User: How can a minibinder grip a site that combines a strand edge, whose backbone needs hydrogen bonds, with nonpolar helix side chains and a proline-containing tail? The target is an AMP-binding enzyme C-terminal domain-containing protein from Alphaproteobacteria.

Target sequence: MKIRGYRINLREVEEAVLKHPEVAAVAVVDRVADDATRYLAAVVETTEGAELSLRALKRHLSESLPAYMAPETLEIVTELPKTSTGKVDRQALKAATDLEPVHP

Starting binder: SSEEEEAAAADNAAIIARAIRLAREKYRKYFGGGDVDENDYVLVYFRARRKSTGRIVNVFARVSPKGDMEIYLFPASQ

Predicted structure:
């Protein structure tokens, strides 16, 4: 995956995020901003009682990853979507915000 | 509720209303007591059966730190 001219291995980012004690599950996906730029989003299920913020996540990641690999948004999800085989459905996560919302 | 557990069929308005309720609950629980980073979002996800087509749709509600909400519905890959 290339983001702003960098080749980024999303699995490497996911592995680093998952090491945070408040992260129960993670998927890292690319999103498209209103200005058509691409960025990384960390979609995270947290442990019970977690207070994880993007600031805290970036601090954690800085110990093992260069800054350009850090997600620009943190999305705290109720549960990650799954395929029929029980794997994370990254296509669903990626497609979600590439479409026009039906609300508002 | 048992309807959510059984994945009962619903029209779009009912699906959107469920997404709004769940998103407000999650948002309040996560952001209701503290400082919020402008790039911290809440995401609610569930699947629902659309009554008009009988098909399963993915439902996402994405809530910004300011509480603005966008809801997305699209077919599940089946």
């Amino acid at each position: 995956m290339k983001i702003r001219g960098y080749r980024i291995n999303l699995r490497e980012v996911e592995e680093a995020v998952l090491k945070h004690p408040e992260v129960a599950a993670v998927a890292v996906v690319d999103r498209v901003a209103d200005d058509a730029t691409r960025y990384l989003a960390a979609v995270v299920e947290t442990t019970e009682g977690a207070e994880l913020s993007l600031r805290a996540l970036k601090r954690h990641l800085s110990e093992s990853l260069p800054a350009y690999m850090a997600p620009e948004t943190l999305e705290i999800v109720t549960e990650l979507p799954k395929t029929s085989t029980g794997k994370v459905d990254r296509q669903a996560l990626k497609a979600a915000t590439d479409l026009e919302p039906v609300h508002p | 509720s048992s309807e959510e557990e059984e994945a009962a069929a619903a029209d779009n308005a009912a699906i959107i209303a469920r997404a709004i309720r769940l998103a407000r609950e999650k948002y309040r629980k996560y952001f209701g007591g503290g400082d919020v980073d402008e790039n911290d979002y809440v995401l609610v996800y569930f699947r629902a059966r659309r009554k008009s087509t009988g098909r399963i749709v993915n439902v996402f509600a994405r809530v910004s730190p300011k509480g603005d909400m966008e809801i997305y519905l699209f077919p599940a890959s089946q």

Reply: It has to match both polar and greasy surfaces, repaying the cost of displacing water. None of these binders has been made or assayed, so every structure and outcome is a prediction.

User: What happens with the binder swap Phe60Met?

Reply: Phe60, on the binder's second strand, rests against target helix residues Ala92, Leu93 and Ala96. Predicted affinity is far lower with methionine, so the start remains the parent sequence. The Ala92 contact disappears and the pose shifts, breaking a backbone hydrogen bond to target Thr78. A flexible chain probably fills this space less well than a flat ring.

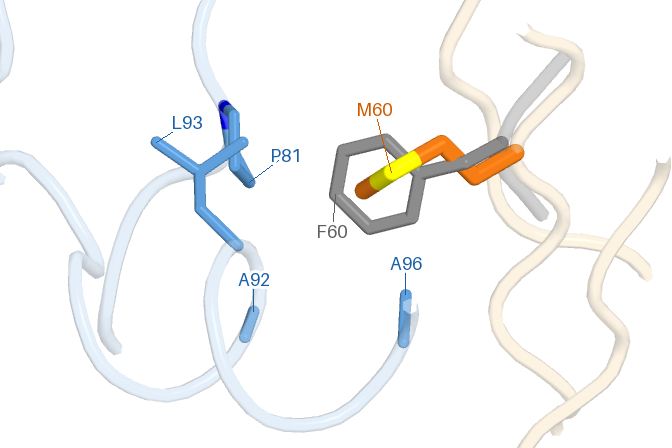
Phe60Met is shown with the old side chain in gray, the new in orange, and target Pro81, Ala92, Leu93 and Ala96 in blue. Only one of the repeated predictions is pictured each time, with dashes for its possible hydrogen bonds; the description keeps to bonds found in a majority of the models.

User: And Ile71Pro?

Reply: Ile71, on the third strand, meets target Val102 and His103 through packing and backbone hydrogen bonds. The variant greatly underperforms in silico. No reliable pose emerges, plausibly because proline lacks the amide hydrogen needed for pairing.

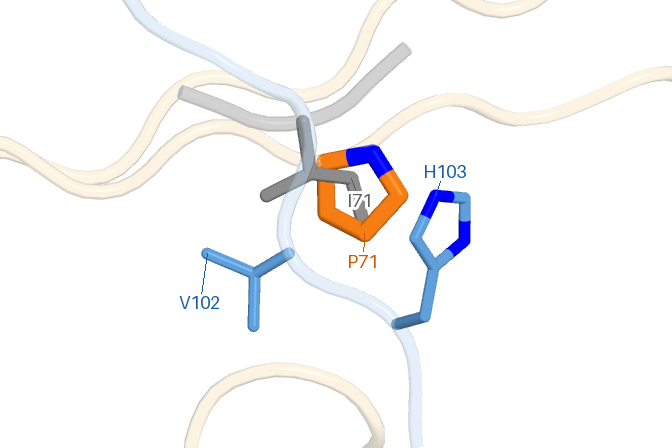
Ile71Pro appears beside target Val102 and His103.

User: What does Asn39Gly do?

Reply: Binder loop residue Asn39 touches target Thr73 and bonds backbone to backbone with Leu74. This step outperforms the parent sequence in silico and replaces it. Glycine keeps only the backbone bond, while binder Ile20 gains contact with target His103, and binder Arg62 hydrogen-bonds to target Tyr39. Glycine's freedom may ease the turn into the first strand.

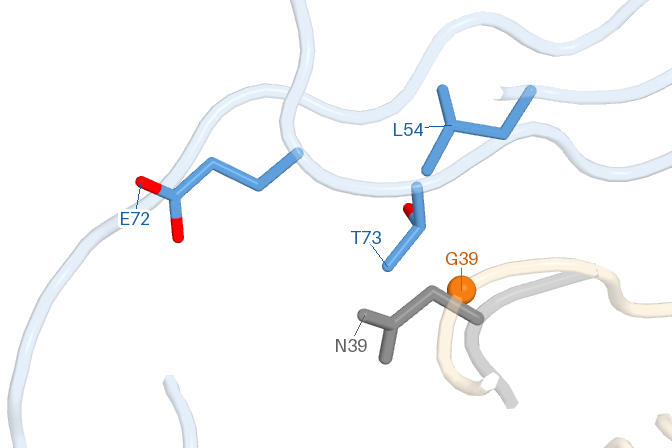
Asn39Gly is drawn with target Leu54, Glu72 and Thr73.

User: How about Leu43Val with Glu70Pro?

Reply: Leu43, on the first strand, pairs with the backbone of target Ile76 and Thr78 and touches Val77. Glu70, on the third, lies against target Pro101. Predicted affinity is much lower, and the binder's placement is uncertain. Proline could distort its strand, or valine could fit poorly; their effects cannot be separated.

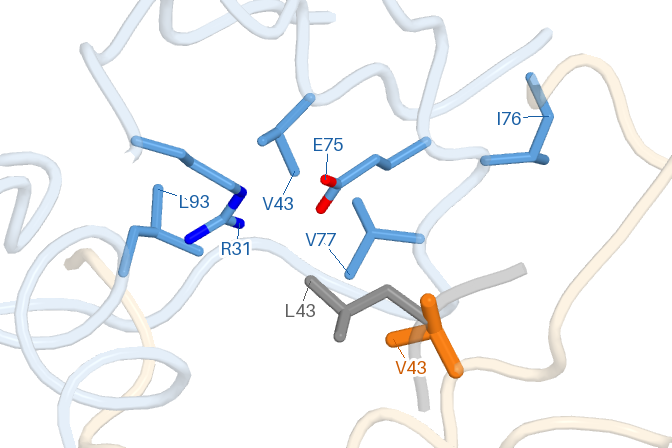
Leu43Val is overlaid on the earlier pose near target Glu75, Ile76 and Val77.

User: What about Tyr41Leu and Val42Ser?

Reply: In the first strand, Tyr41 contacts target Thr73 and Glu75 and pairs with the backbone of Leu74 and Ile76. Binder Val42 only grazes target Ile76. Together the swaps underperform badly in silico, giving no dependable pose. Removing strand-favoring residues may loosen the pairing edge.

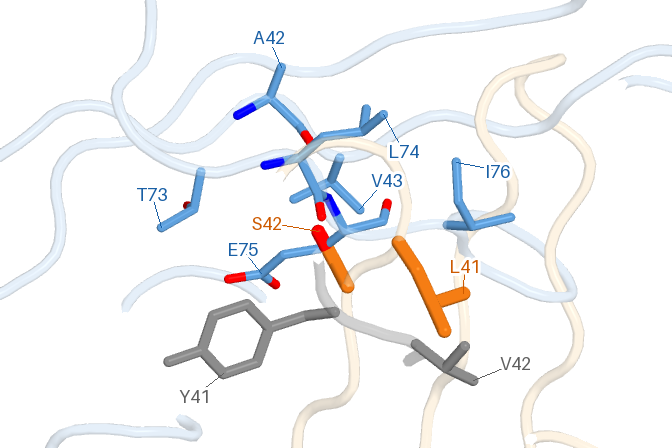
Tyr41Leu and Val42Ser are superimposed on the earlier pose along target Thr73 through Ile76.

User: And Gly39Arg?

Reply: Gly39 holds the loop's backbone bond to target Leu74. Predicted affinity is lower, so glycine stays. Arginine keeps that bond and adds contacts with target Leu54 and Thr73, so contacts alone do not explain the drop. Since glycine also beats asparagine, backbone freedom may matter more here.

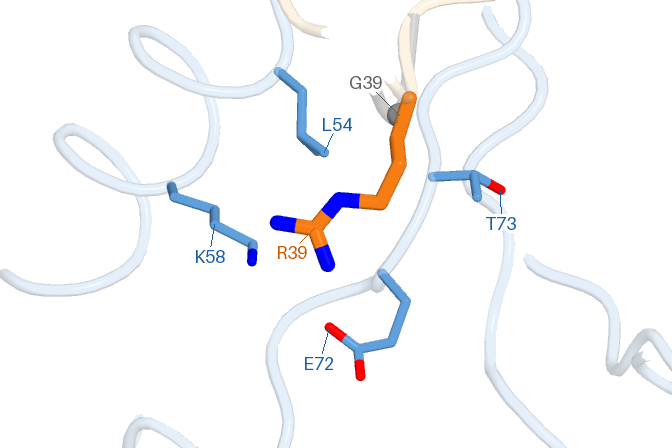
Gly39Arg is shown among target Leu54, Lys58, Glu72 and Thr73.

User: How does Phe60Tyr fare?

Reply: In the parent sequence, Phe60 touches target Pro81, Ala92, Leu93 and Ala96. Tyrosine underperforms in silico. It retains only Leu93 and Ala96, and binder Glu70 loses its packing with target Pro101. The added hydroxyl probably suits this nonpolar patch poorly.

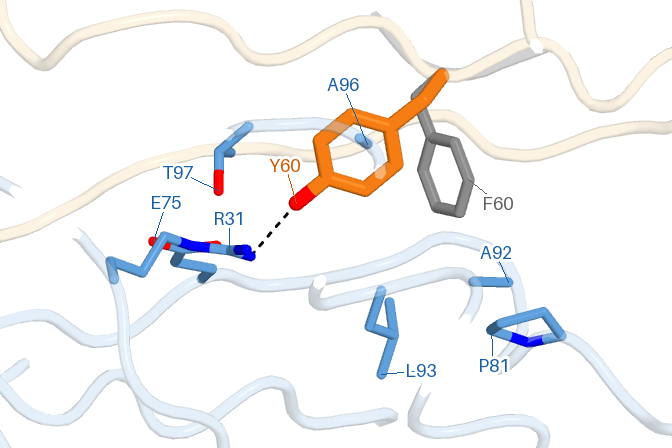
Phe60Tyr faces target Pro81, Ala92, Leu93 and Ala96.

User: What follows from Tyr45Asp?

Reply: Tyr45, on the first strand, makes a backbone hydrogen bond to target Thr78 and leans on Glu79 and Pro81. With aspartate, predicted affinity is far lower. The pose is unresolved, but likely causes are the missing ring and a new negative charge near target Glu79.

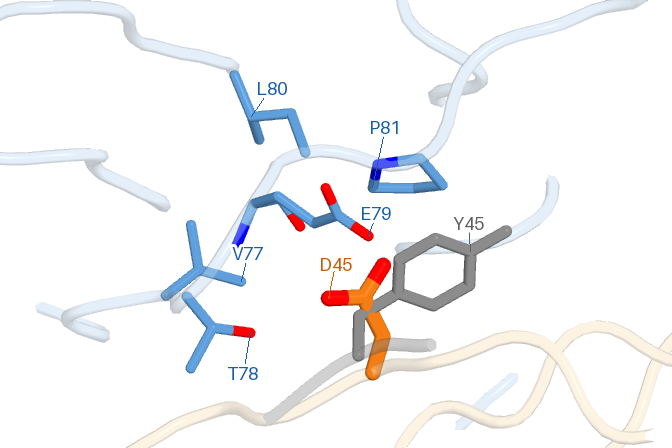
Tyr45Asp is placed on the earlier pose beside target Thr78, Glu79 and Pro81.

User: And Glu70Asp with Tyr72Pro?

Reply: Both third-strand residues touch target Pro101, and Tyr72 also spans target Ala96, Thr97, Leu99 and Glu100. This step underperforms severely in silico and yields no trustworthy pose. Proline removes a broad ring and may disrupt the strand, though aspartate could contribute too.

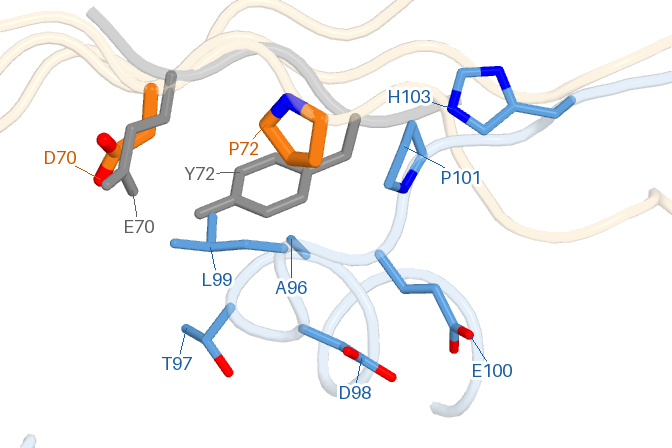
Tyr72Pro and Glu70Asp appear with target Ala96 through Pro101 and His103.

User: What about Lys26Arg plus Phe60Gln?

Reply: Lys26, on the binder's helix, touches target Thr78, while Phe60 covers the nonpolar patch around target Leu93. Predicted affinity is much lower. Arginine hydrogen-bonds to target Thr78 and glutamine to the backbone of target Ala92, but the ring's packing vanishes, as does binder Leu43's bond to Thr78. The new polar bonds probably cannot repay those losses.

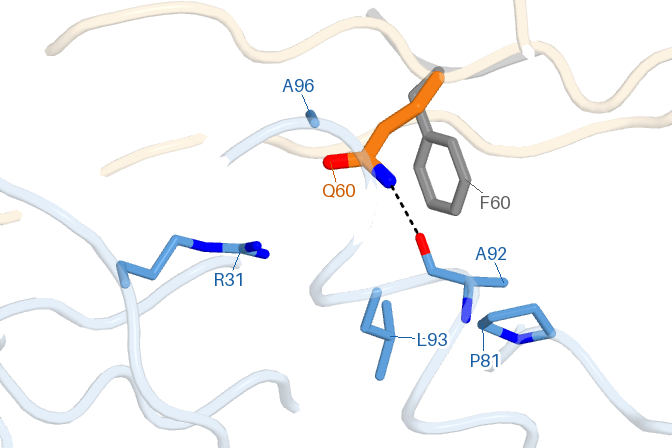
Phe60Gln is drawn near target Pro81, Ala92, Leu93 and Ala96.

User: What about Lys26Phe plus Gly32Arg?

Reply: Lys26 touches target Thr78, and Gly32, in a binder loop, has no lasting target contact. Predicted affinity is higher, and both swaps enter the parent sequence. Phenylalanine spreads over target Ile76, Val77 and Thr78, while arginine just brushes target Glu51. The bond to target Tyr39 and some packing at target Thr97 and Pro101 are lost. Nonpolar burial by the ring plausibly helps, but neither swap is tried alone.

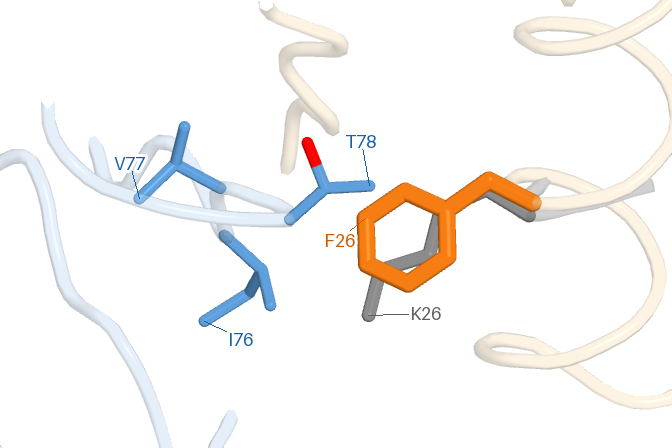
Lys26Phe lies beside target Ile76, Val77 and Thr78.

User: What does Glu70Ser do?

Reply: Glu70 now only skims target Pro101 and His103. Predicted affinity is about the same, so the swap is not kept. Serine makes equally faint contact, suggesting that this side chain contributes little.

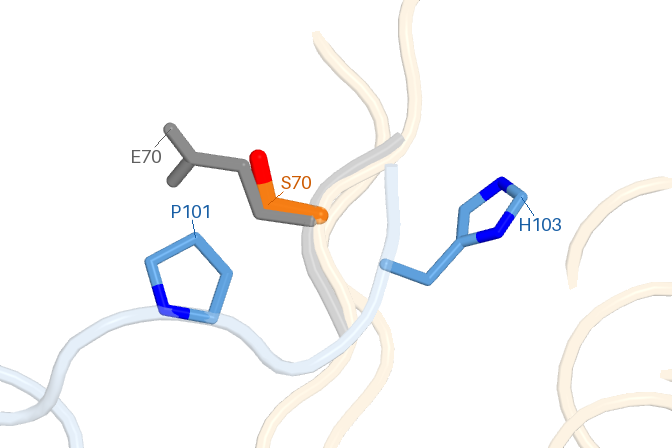
Glu70Ser is shown with target Pro101 and His103.

User: And Asp37Glu?

Reply: Binder loop residue Asp37 forms a salt bridge with target Arg55. The variant roughly ties in silico, and aspartate stays. Glutamate preserves the bridge, so the loop seems to accommodate either length.

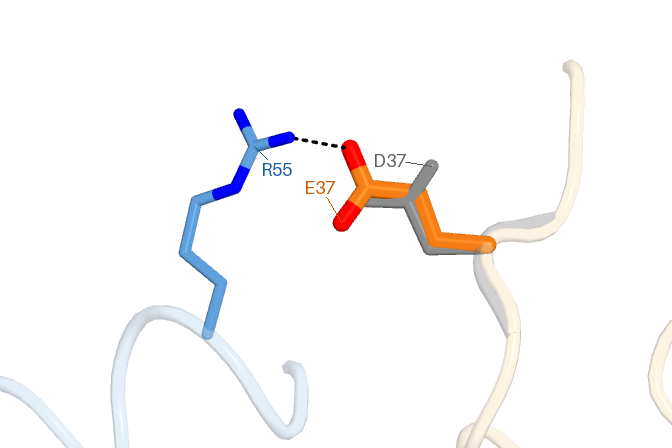
Asp37Glu appears opposite target Arg55.

User: How do Tyr30Leu and Ile71Glu fare?

Reply: Tyr30, on the binder's helix, hydrogen-bonds to the backbone of target Leu52 and touches Ile76. Binder Ile71 pairs and packs with target Val102 and His103. The combination underperforms in silico. Leucine keeps Ile76 but loses the hydrogen bond. Glutamate still hydrogen-bonds to the tail but no longer packs there, and binder Ile16, Phe60 and Tyr72 shed some contact, although Glu70 regains target Pro101. Either the lost hydroxyl or the reduced nonpolar cover could be responsible.

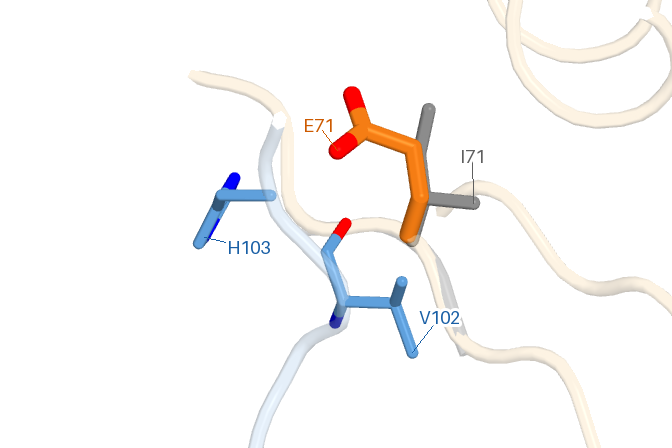
Ile71Glu is drawn alongside target Val102 and His103.

User: What happens with Gly34Arg?

Reply: Gly34 sits in a binder loop without a consistent target partner. Predicted affinity is essentially unchanged, and glycine stays. Arginine reaches target Glu51 and forms a salt bridge, but the costs of shedding water and ordering a long side chain may cancel the benefit.

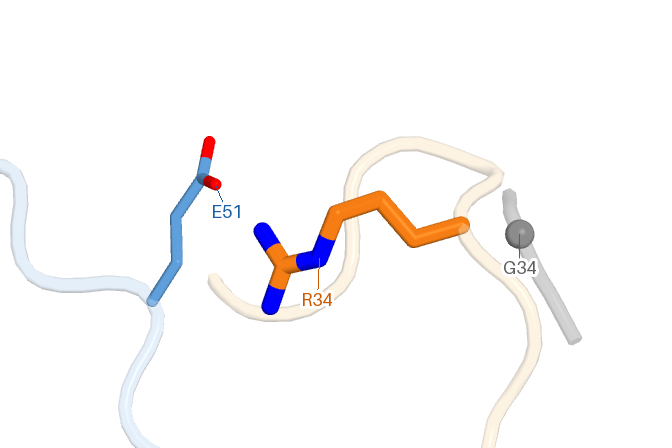
Gly34Arg is shown near target Glu51.

User: And Leu73Met?

Reply: Leu73, on the third strand, rests against target Val102. Methionine performs about equally in silico and is not carried forward. It keeps that contact, which apparently accepts either nonpolar chain.

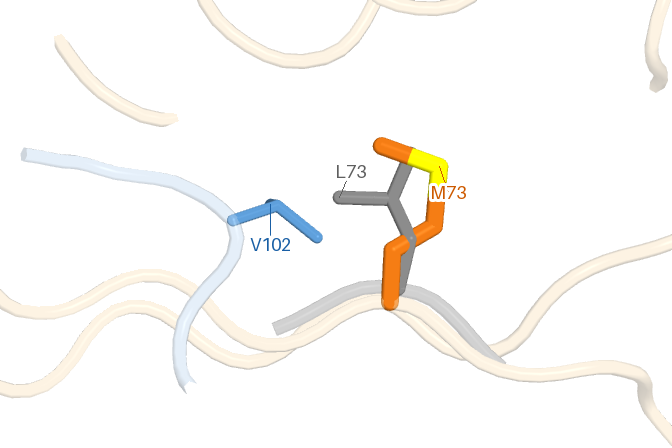
Leu73Met sits next to target Val102.

User: Which design is best overall?

Reply: The one carrying Asn39Gly, Lys26Phe and Gly32Arg, whose predicted affinity is far higher than the start's and whose interface is modelled with confidence.

Final binder: SSEEEEAAAADNAAIIARAIRLAREFYRKYFRGGDVDEGDYVLVYFRARRKSTGRIVNVFARVSPKGDMEIYLFPASQ

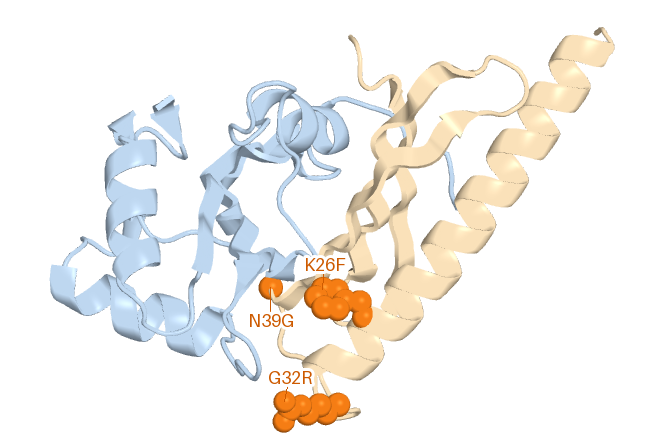
The whole complex shows the target in pale blue and the binder in pale orange, with side chains that differ from the start as orange spheres.

User: So what does this target want from a binder?

Reply: The predictions favor backbone pairing flanked by nonpolar side chains. Binder Gly39, Tyr41, Leu43 and Tyr45 run along target Leu74 through Thr78, with glycine preferred at the entry. Binder Phe26 and Tyr30 cover that edge, though the evidence for each comes from paired swaps. Binder position 60 does best with a plain aromatic ring against the target helix. For the target's tail, the models favor nonpolar binder residues at 71 and 73 around Tyr72.

They disfavor proline in the third strand, flexible or polar replacements for Phe60, and aspartate in place of Tyr45. An extra salt bridge at the rim brings no clear predicted gain, and new hydrogen bonds do not appear to make up for lost nonpolar packing.